# Substitutions in an antibody Fv modelled against an EfeO-type cupredoxin-like protein

Target, an EfeO-type cupredoxin-like domain-containing protein from a Gemmatimonadales bacterium: MHRRSWILVFMLLLAGSACGGSRAETPGPDDNPVLVVVTNNYALAMEISVIGAGTTHRLGTVDPGTSGRFTVPPGMIGGGPLEFRANPPPRANERVQAQSGRILVAPGAIVDFVITPRLFNSTATLRP

Starting Fv: VH: EVQLQQSGPELVKPGASVKISCKASGYILYGLPFNWMKQSPEKSLEWIGEIYLGTGKTTDNQKFKAKATLTVDKSSSTAYMQLKSLTSEDSAVYYCARNNLSYWGQGTSVTVSS VL: DIVLTQSPASLAVSLGQRATISCRASESVIYEGVNYLQWYQQKPGQPPKVLIYAADYLKSGVPARFSGSGSGTDFSLNIHPVEEDDIAMYFCQQHLKPPWTFGGGTKLEIK

Folding the sequences together gives this model.
Amino acid sequence: MHRRSWILVFMLLLAGSACGGSRAETPGPDDNPVLVVVTNNYALAMEISVIGAGTTHRLGTVDPGTSGRFTVPPGMIGGGPLEFRANPPPRANERVQAQSGRILVAPGAIVDFVITPRLFNSTATLRP
Amino acid sequence: EVQLQQSGPELVKPGASVKISCKASGYILYGLPFNWMKQSPEKSLEWIGEIYLGTGKTTDNQKFKAKATLTVDKSSSTAYMQLKSLTSEDSAVYYCARNNLSYWGQGTSVTVSS
Amino acid sequence: DIVLTQSPASLAVSLGQRATISCRASESVIYEGVNYLQWYQQKPGQPPKVLIYAADYLKSGVPARFSGSGSGTDFSLNIHPVEEDDIAMYFCQQHLKPPWTFGGGTKLEIK
Repeated sequence: MHRRSWILVFMLLLAGSACGGSRAETPGPDDNPVLVVVTNNYALAMEISVIGAGTTHRLGTVDPGTSGRFTVPPGMIGGGPLEFRANPPPRANERVQAQSGRILVAPGAIVDFVITPRLFNSTATLRP
Repeated sequence: EVQLQQSGPELVKPGASVKISCKASGYILYGLPFNWMKQSPEKSLEWIGEIYLGTGKTTDNQKFKAKATLTVDKSSSTAYMQLKSLTSEDSAVYYCARNNLSYWGQGTSVTVSS
Repeated sequence: DIVLTQSPASLAVSLGQRATISCRASESVIYEGVNYLQWYQQKPGQPPKVLIYAADYLKSGVPARFSGSGSGTDFSLNIHPVEEDDIAMYFCQQHLKPPWTFGGGTKLEIK
């Protein structure tokens, strides 16, 4: 065997490890995004945010009676539990919000956040 | 995009039963109920009830409780409504829709004739 | 049951003019500052389509010539200017408490 054959095999193995094996030590949300599917059963459009890892991040808006899909920021994955919240638009005179409760997620998870008609029973669950 | 596809028109005799289907595609069915409505030619829309795909939980309009039975099949993302003991008063277009009634099926015409 | 009464049942309006449709609820549809009242358009042979939610919020993609107003028990849908594409049935719907109920509908025609 000459050194060129070993280099090619080693480089292919390193590329495979860089894509999979080495990332197992530091699982990257960039390779395995966490999605949240938000279903809005409330009467108003709701602004969705995610709280965790010491930060709050706005995800977007979901109209009444619809669902929206959002990617959780990769930097929030693995920093402890997340909580999803939904707030009505600023024009509304109410101070209510929907809160999912705390949920632990792993890279590649899909979370279903259901906003209930009266908000207080809103929940997040992991999709099987 | 959520799409709701209902089963085709039904022509049936009095006393029979029919089962109308409503299949959701391109959408995640957890957390939004399927609603069912009746629209007769001379009346406004009437809400029959709702059913959640994930739990099978229903809320029914008492007016329709003896007439309509709501079920779901999670594996096919399909809701069903069975109408029993049909009379001419049951002739109408029946719609399925998602919560807050934002996405509607195309409607299913049911005609009950002797 | 919360009864919704629409008026008029039929309305003929010249192109470019204003159409106003009224909806009155038998009891208030407000919960925690929000009106649980929606407006729908239904064209012949089609399912209903949401125009307005929570009494006065315009649904995304609906033309700005549609607007809603009112609170509690008295609501209005306005169309200005009326266009030929607006020929349809219109109705209100409450979803504060079951059973969900609809108004009797208003047929809009062009003079």

The site combined strands and loops of the target. The heavy chain lay against Thr39, Asn41, Tyr42 and Gly65 to Ser67, while the light chain covered Ala43, Leu44 and Pro64 and reached Arg91 and Arg118. Binder residues carry the prefix H: (heavy) or L: (light), target residues carry none, and numbering is sequential along each chain. All structures and binding outcomes were computed, not measured in an assay.

## H:N100D/L:D56P

H:Asn100 in CDR-H3 hydrogen-bonded to the Tyr42 backbone, and L:Asp56 in CDR-L2 formed a salt bridge with Arg91. With aspartate and proline in their places, predicted affinity worsened greatly, and the starting design was retained. The mutant could not be placed reliably. A buried charge, a lost salt bridge or a distorted loop could each have been responsible.

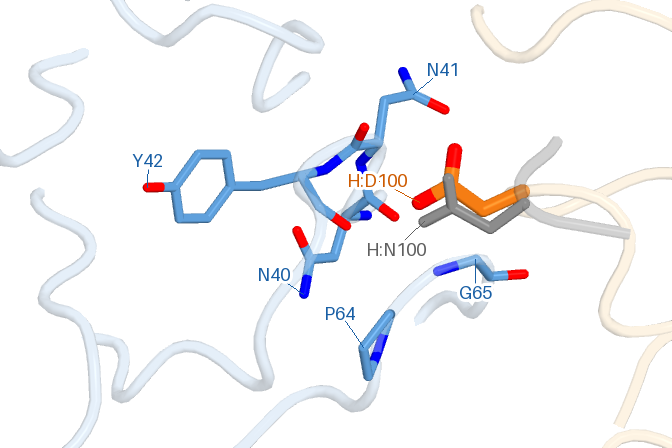
H:N100D laid onto the earlier pose, with the old side chain gray, the new one orange, and target residues including Asn41 and Tyr42 blue. These views use one predicted model apiece and draw its polar contacts as dashes; the text goes by what most predictions agree on, which may be fewer bonds.

## H:I28T/L:E32D

H:Ile28 in CDR-H1 grazed Arg127, as L:Glu32 in CDR-L1 did Val96. If the binder carried both substitutions, its affinity was expected to hold steady, and neither was kept. H:Thr28 had no stable contact and L:Asp32 still only brushed Val96, suggesting that little had been at stake.

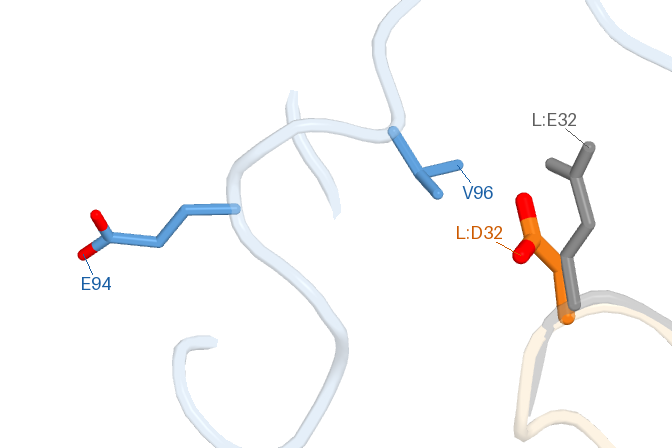
L:E32D beside Glu94 and Val96.

## H:N100L/L:Y36F

Leucine replaced H:Asn100, the partner of the Tyr42 backbone, and phenylalanine replaced L:Tyr36, which rested on Ala43 and Arg118 from CDR-L1. The mutant was predicted to bind more tightly and became the best design so far. H:Leu100 packed against Asn41, Pro64 and Gly65, while L:Phe36 added Tyr42 to the earlier contacts. Nonpolar packing probably outweighed the lost hydrogen bond, although neither substitution could be credited alone.

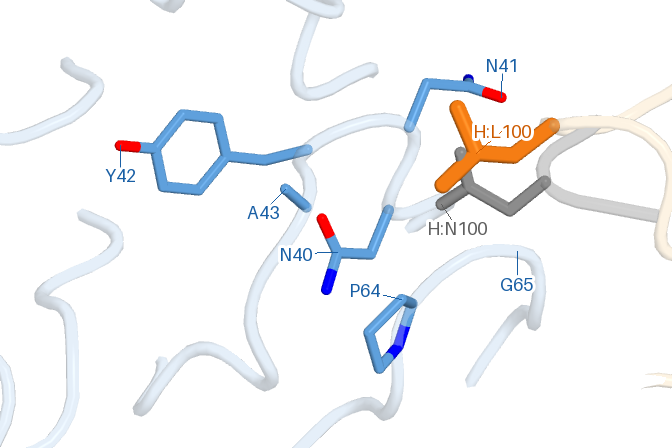
H:N100L among Asn41, Tyr42, Pro64 and Gly65.

## L:L96D

L:Leu96 in CDR-L3 hydrogen-bonded to Arg118 through its own backbone. Aspartate left computed affinity about as it was and was not adopted here. It preserved that bond and added a salt bridge to Arg118, perhaps offset by the cost of desolvating the charges.

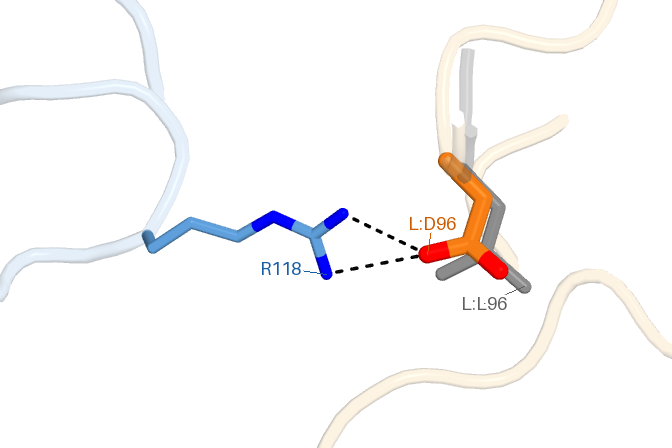
L:L96D beside Arg118.

## H:L29W

H:Leu29 in CDR-H1 lay against Thr39 and Asp112. With tryptophan, predicted affinity was maintained, and leucine stayed. The indole contacted Val37 instead, apparently trading one patch for another of similar value.

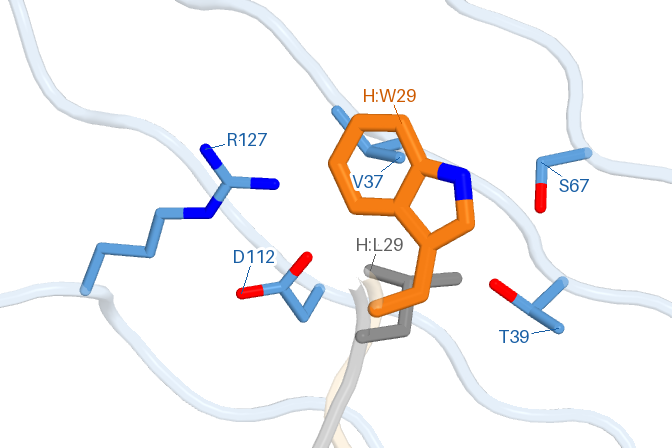
H:L29W near Val37, Thr39 and Asp112, with the old binder laid onto the new pose.

## H:S102D/L:F36S

H:Ser102 in CDR-H3 touched Gly65, and L:Phe36 covered Tyr42, Ala43 and Arg118. Were the binder to carry this pair, its affinity was predicted to fall sharply, so both were dropped. No dependable pose emerged. Losing the ring, placing a charge near the target backbone, or both may have been the cause.

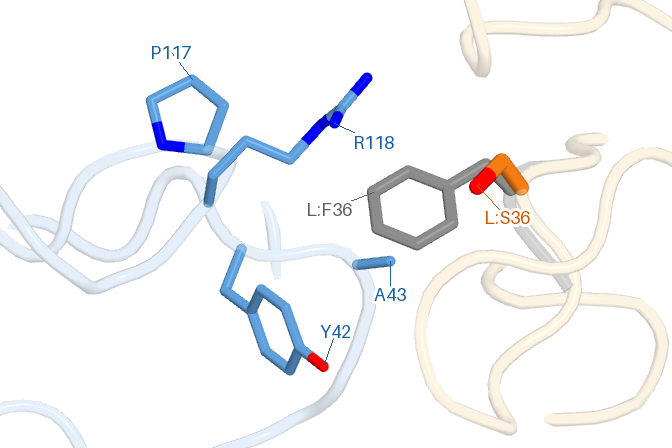
L:F36S laid onto the earlier pose near Tyr42, Ala43 and Arg118.

## H:L29F/H:Y103S

H:Leu29 contacted Thr39 and Asp112, whereas H:Tyr103 in CDR-H3 only skimmed Gly65 to Ser67. The mutant was modelled as looser than the best design so far and was discarded. H:Phe29 met Asp112 and Val114, H:Ser103 grazed Gly65, and H:Ser102 gained a hydrogen bond to the Gly65 backbone. These contacts did not explain the decline.

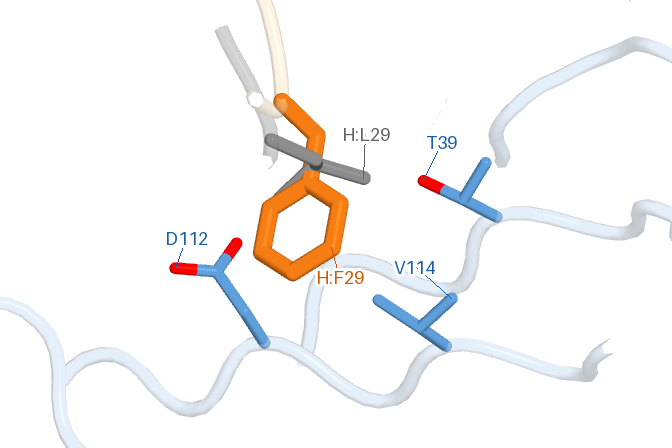
H:L29F beside Thr39, Asp112 and Val114.

## L:F36Q

Glutamine replaced the L:Phe36 ring over Tyr42, Ala43 and Arg118. This weakened predicted affinity and was rejected. L:Gln36 scarcely reached Ala43, H:Leu100 lost Asn41, and the framework residue L:Tyr53 lost Leu44. The ring thus seemed to seat neighbouring parts of the interface as well as making its own contacts.

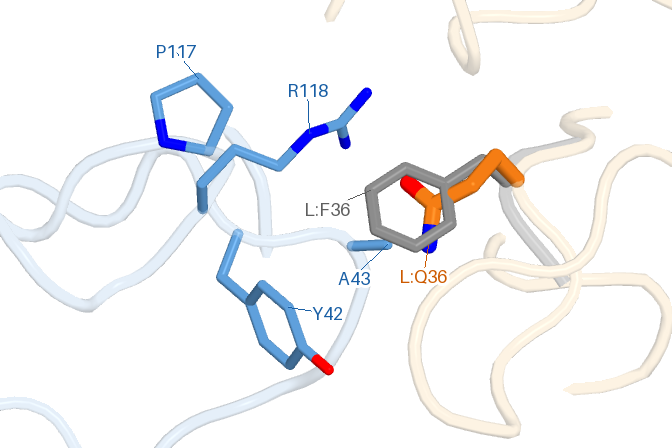
L:F36Q near Tyr42, Ala43 and Arg118.

## H:L100W/L:Y53F

H:Leu100 sat against Asn41, Pro64 and Gly65, and L:Tyr53 against Leu44 and Pro64. With both substituted, computed affinity worsened markedly, and neither change was kept. No reliable complex was obtained. Tryptophan may have been too bulky, although loss of the tyrosine hydroxyl could also have mattered.

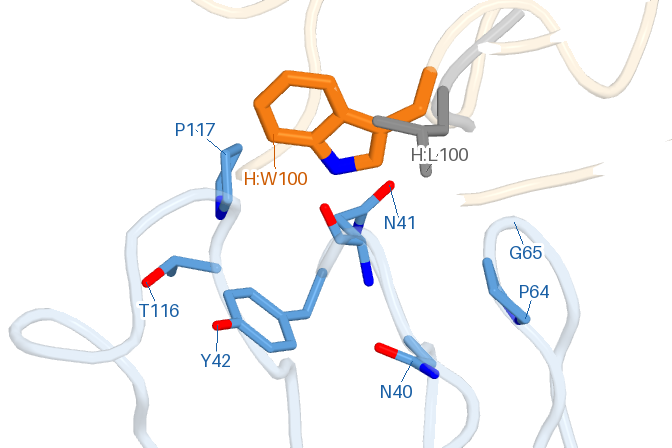
H:L100W laid onto the earlier pose among Asn41, Tyr42, Pro64 and Gly65.

## H:L100F/L:K59H

Phenylalanine replaced H:Leu100 at Asn41, Pro64 and Gly65, and histidine replaced L:Lys59, which brushed Pro64 and Thr66 from CDR-L2. A binder carrying both was expected to lose much of its affinity and was set aside. Its pose was uncertain. Crowding by the phenyl ring was plausible, given the lysine's marginal contacts, but was not tested alone.

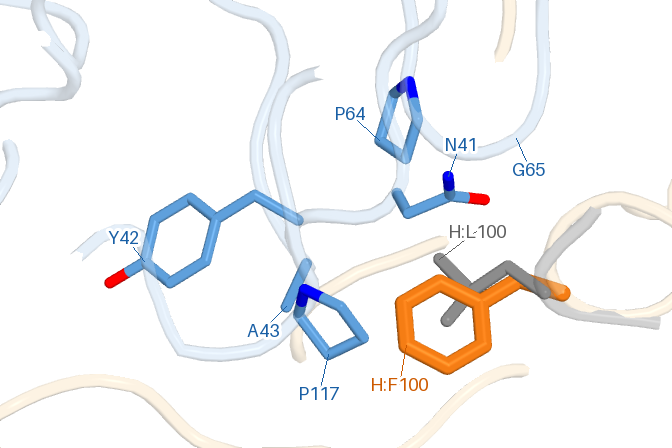
H:L100F among Asn41, Tyr42, Pro64 and Gly65.

## L:Y57E

L:Tyr57 in CDR-L2 packed against Leu44 and Arg91 and hydrogen-bonded to the latter. The glutamate mutant was predicted to be far looser than the best design so far and was dropped. It had no well-defined pose. A charge complementary to Arg91 apparently could not replace the ring's packing.

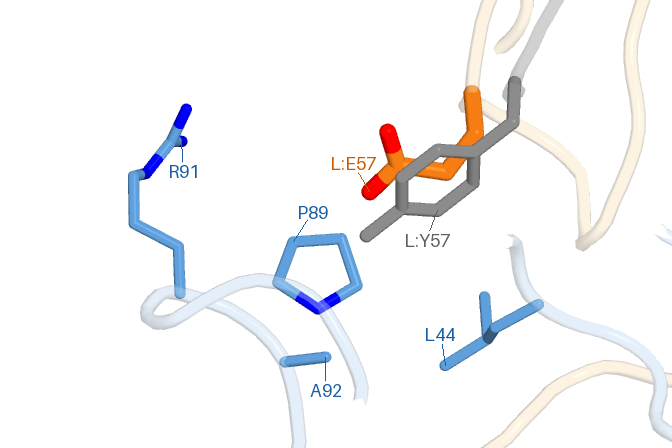
L:Y57E beside Leu44, Pro89 and Arg91.

## L:Y57L

The same tyrosine, lying on Leu44 and Arg91, was changed to leucine. This greatly weakened predicted affinity, so tyrosine remained. Again the binder could not be placed with confidence. Hydrophobicity alone seemed insufficient, implicating the flat ring, its hydroxyl or both.

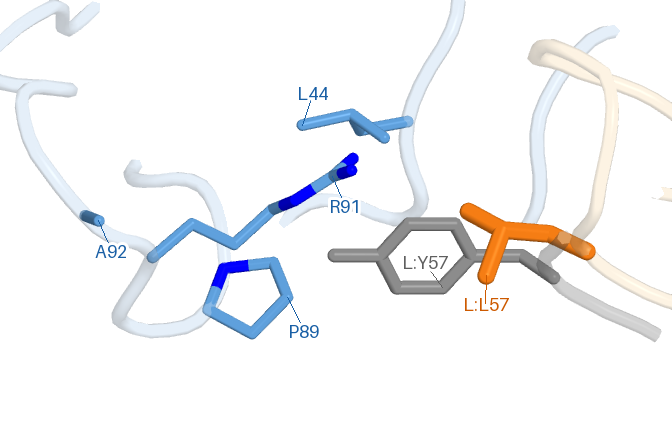
L:Y57L beside Leu44, Pro89 and Arg91.

## H:S102T/L:L96D

H:Ser102 contacted Gly65, and the L:Leu96 backbone bonded to Arg118. With threonine and aspartate, predicted affinity improved, making this the best design so far. H:Thr102 stayed on Gly65, and L:Asp96 again added a salt bridge to Arg118. Because aspartate alone had been neutral, the gain probably required threonine, whose methyl group may have improved the fit, by itself or together with the bridge.

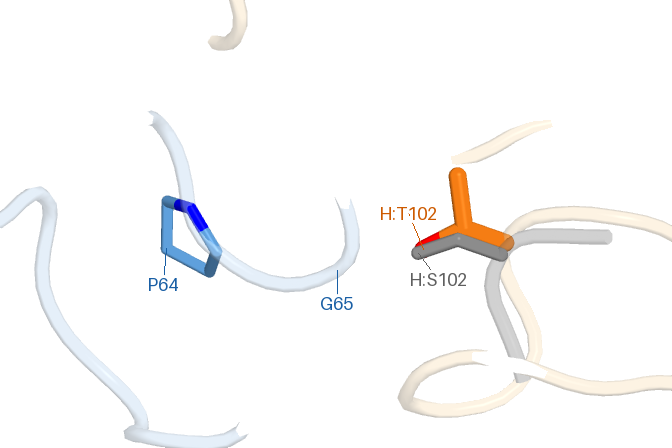
H:S102T beside Pro64 and Gly65.

## L:Y31E

L:Tyr31 in CDR-L1 leaned on Arg118. If the binder carried glutamate there, its affinity was expected to hold steady, and the substitution was not kept. L:Glu31 made no lasting contact, but L:Glu32 settled against Val96 and L:Phe36 regained packing with Arg118, possibly compensating.

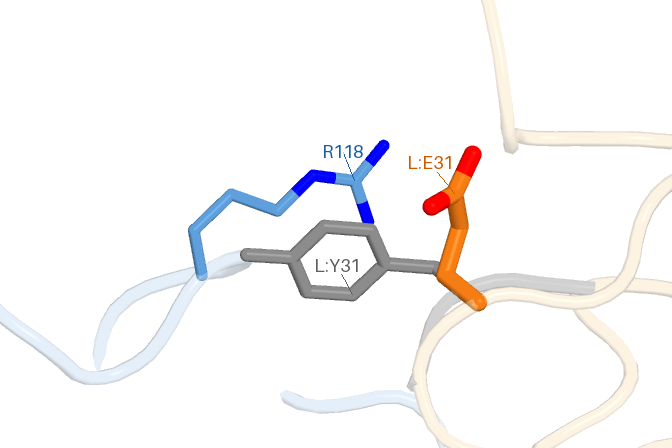
L:Y31E beside Arg118.

## H:T102N/L:F36L

H:Thr102 rested on Gly65, and L:Phe36 on Tyr42 and Ala43. The mutant was computed to bind more loosely than the best design so far and was rejected. H:Asn102 kept Gly65 and bonded to the Pro64 backbone, and L:Ser60 gained a backbone hydrogen bond to Asp63. However, L:Leu36 only grazed Ala43 and Arg118, L:Ala54 lost Leu44, L:His95 lost Ala43, and the L:Asp96 salt bridge broke. The resemblance to L:F36Q suggested ring loss as a cause, without excluding the asparagine.

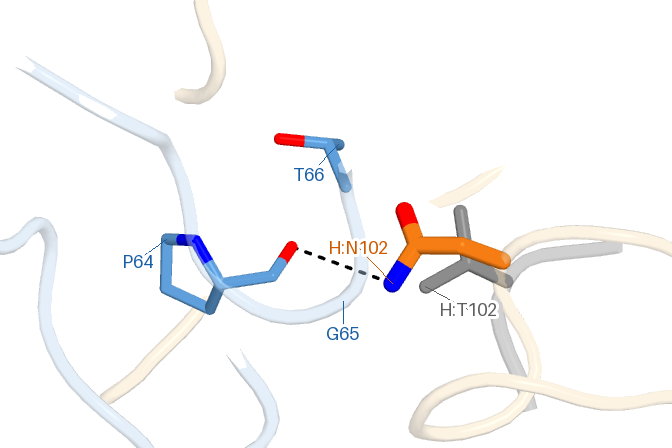
H:T102N beside Pro64, Gly65 and Thr66.

## H:L100S

Serine replaced H:Leu100 against Asn41, Pro64 and Gly65. The substitution severely weakened modelled affinity and was discarded. No trustworthy pose remained. Serine was probably too short to provide either leucine's packing or the original asparagine's hydrogen bond.

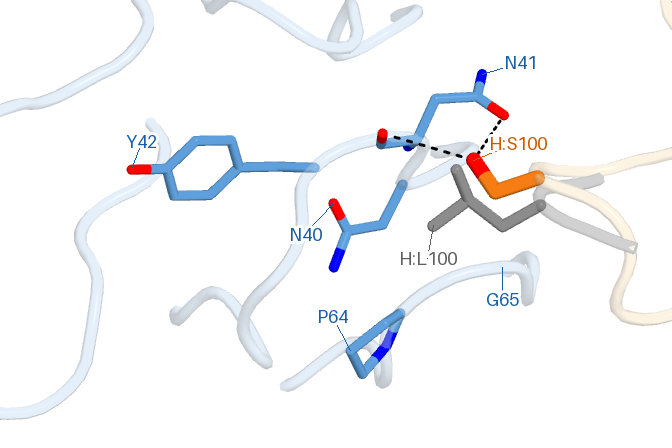
H:L100S among Asn41, Tyr42, Pro64 and Gly65.

## H:P33H

H:Pro33 in CDR-H1 had no consistent contact with the target. With histidine, predicted affinity improved, and the substitution was kept. H:His33 also lacked a stable contact, but H:Tyr30 gained packing with Asp112 and Arg127, and H:Asn99 exchanged its hydrogen bond to the Gly65 backbone for one to Asn41. H:Leu32 lost Thr39, and L:Ser60 lost its bond to Asp63. Removing proline's backbone constraint may have let the loop settle differently.

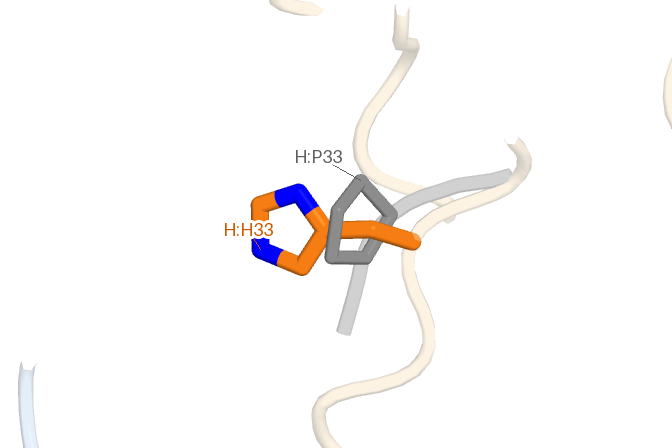
H:P33H with the old binder laid onto the new pose and no target residue near enough to draw.

## The resulting design

The overall best design combined H:P33H/H:N100L/H:S102T/L:Y36F/L:L96D. It was predicted to bind far better than the start, with a confidently modelled interface.

Final Fv: VH: EVQLQQSGPELVKPGASVKISCKASGYILYGLHFNWMKQSPEKSLEWIGEIYLGTGKTTDNQKFKAKATLTVDKSSSTAYMQLKSLTSEDSAVYYCARNLLTYWGQGTSVTVSS VL: DIVLTQSPASLAVSLGQRATISCRASESVIYEGVNFLQWYQQKPGQPPKVLIYAADYLKSGVPARFSGSGSGTDFSLNIHPVEEDDIAMYFCQQHDKPPWTFGGGTKLEIK

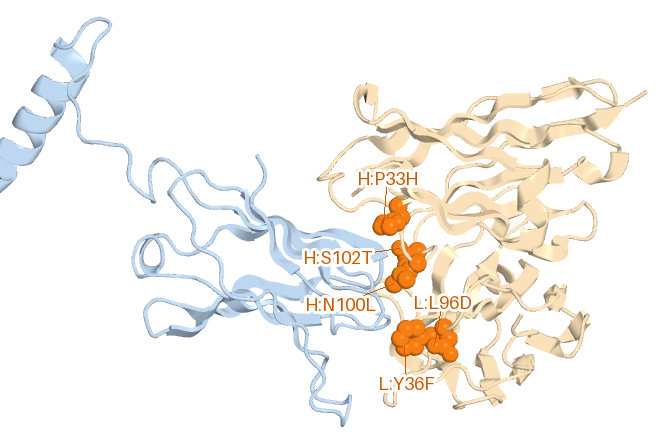
The final complex, with the target pale blue, the binder pale orange, and side chains differing from the start as orange spheres.

## What the predictions favored

The predictions favored an interface built on three side chains: a medium-sized aliphatic H:Leu100 against Asn41, Pro64 and Gly65, an aromatic L:Phe36 over Tyr42 and Ala43, and L:Tyr57 across Leu44, Pro89 and Arg91. Each lost predicted affinity when substituted alone. L:Tyr53 on Leu44 and Pro64 and the L:Asp56 salt bridge to Arg91 also persisted, although their contributions were never isolated.

Around this core, the models preferred a small H:Thr102, which finally hydrogen-bonded to the Gly65 backbone, together with an acidic L:Asp96 facing Arg118. They also preferred H:His33 to proline, apparently for an indirect effect. H:Ile28, H:Leu29, L:Tyr31 and L:Glu32 each tolerated a substitution without gain.

The predictions argued against shrinking H:Leu100 to serine or removing the ring of L:Phe36 or L:Tyr57. Less certainly, because the substitutions came in pairs, they disfavored aromatic or acidic replacements for H:Leu100, and aspartate or asparagine in place of H:Thr102. An added hydrogen bond or salt bridge did not ensure better predicted binding, and preserving close packing appeared to matter more.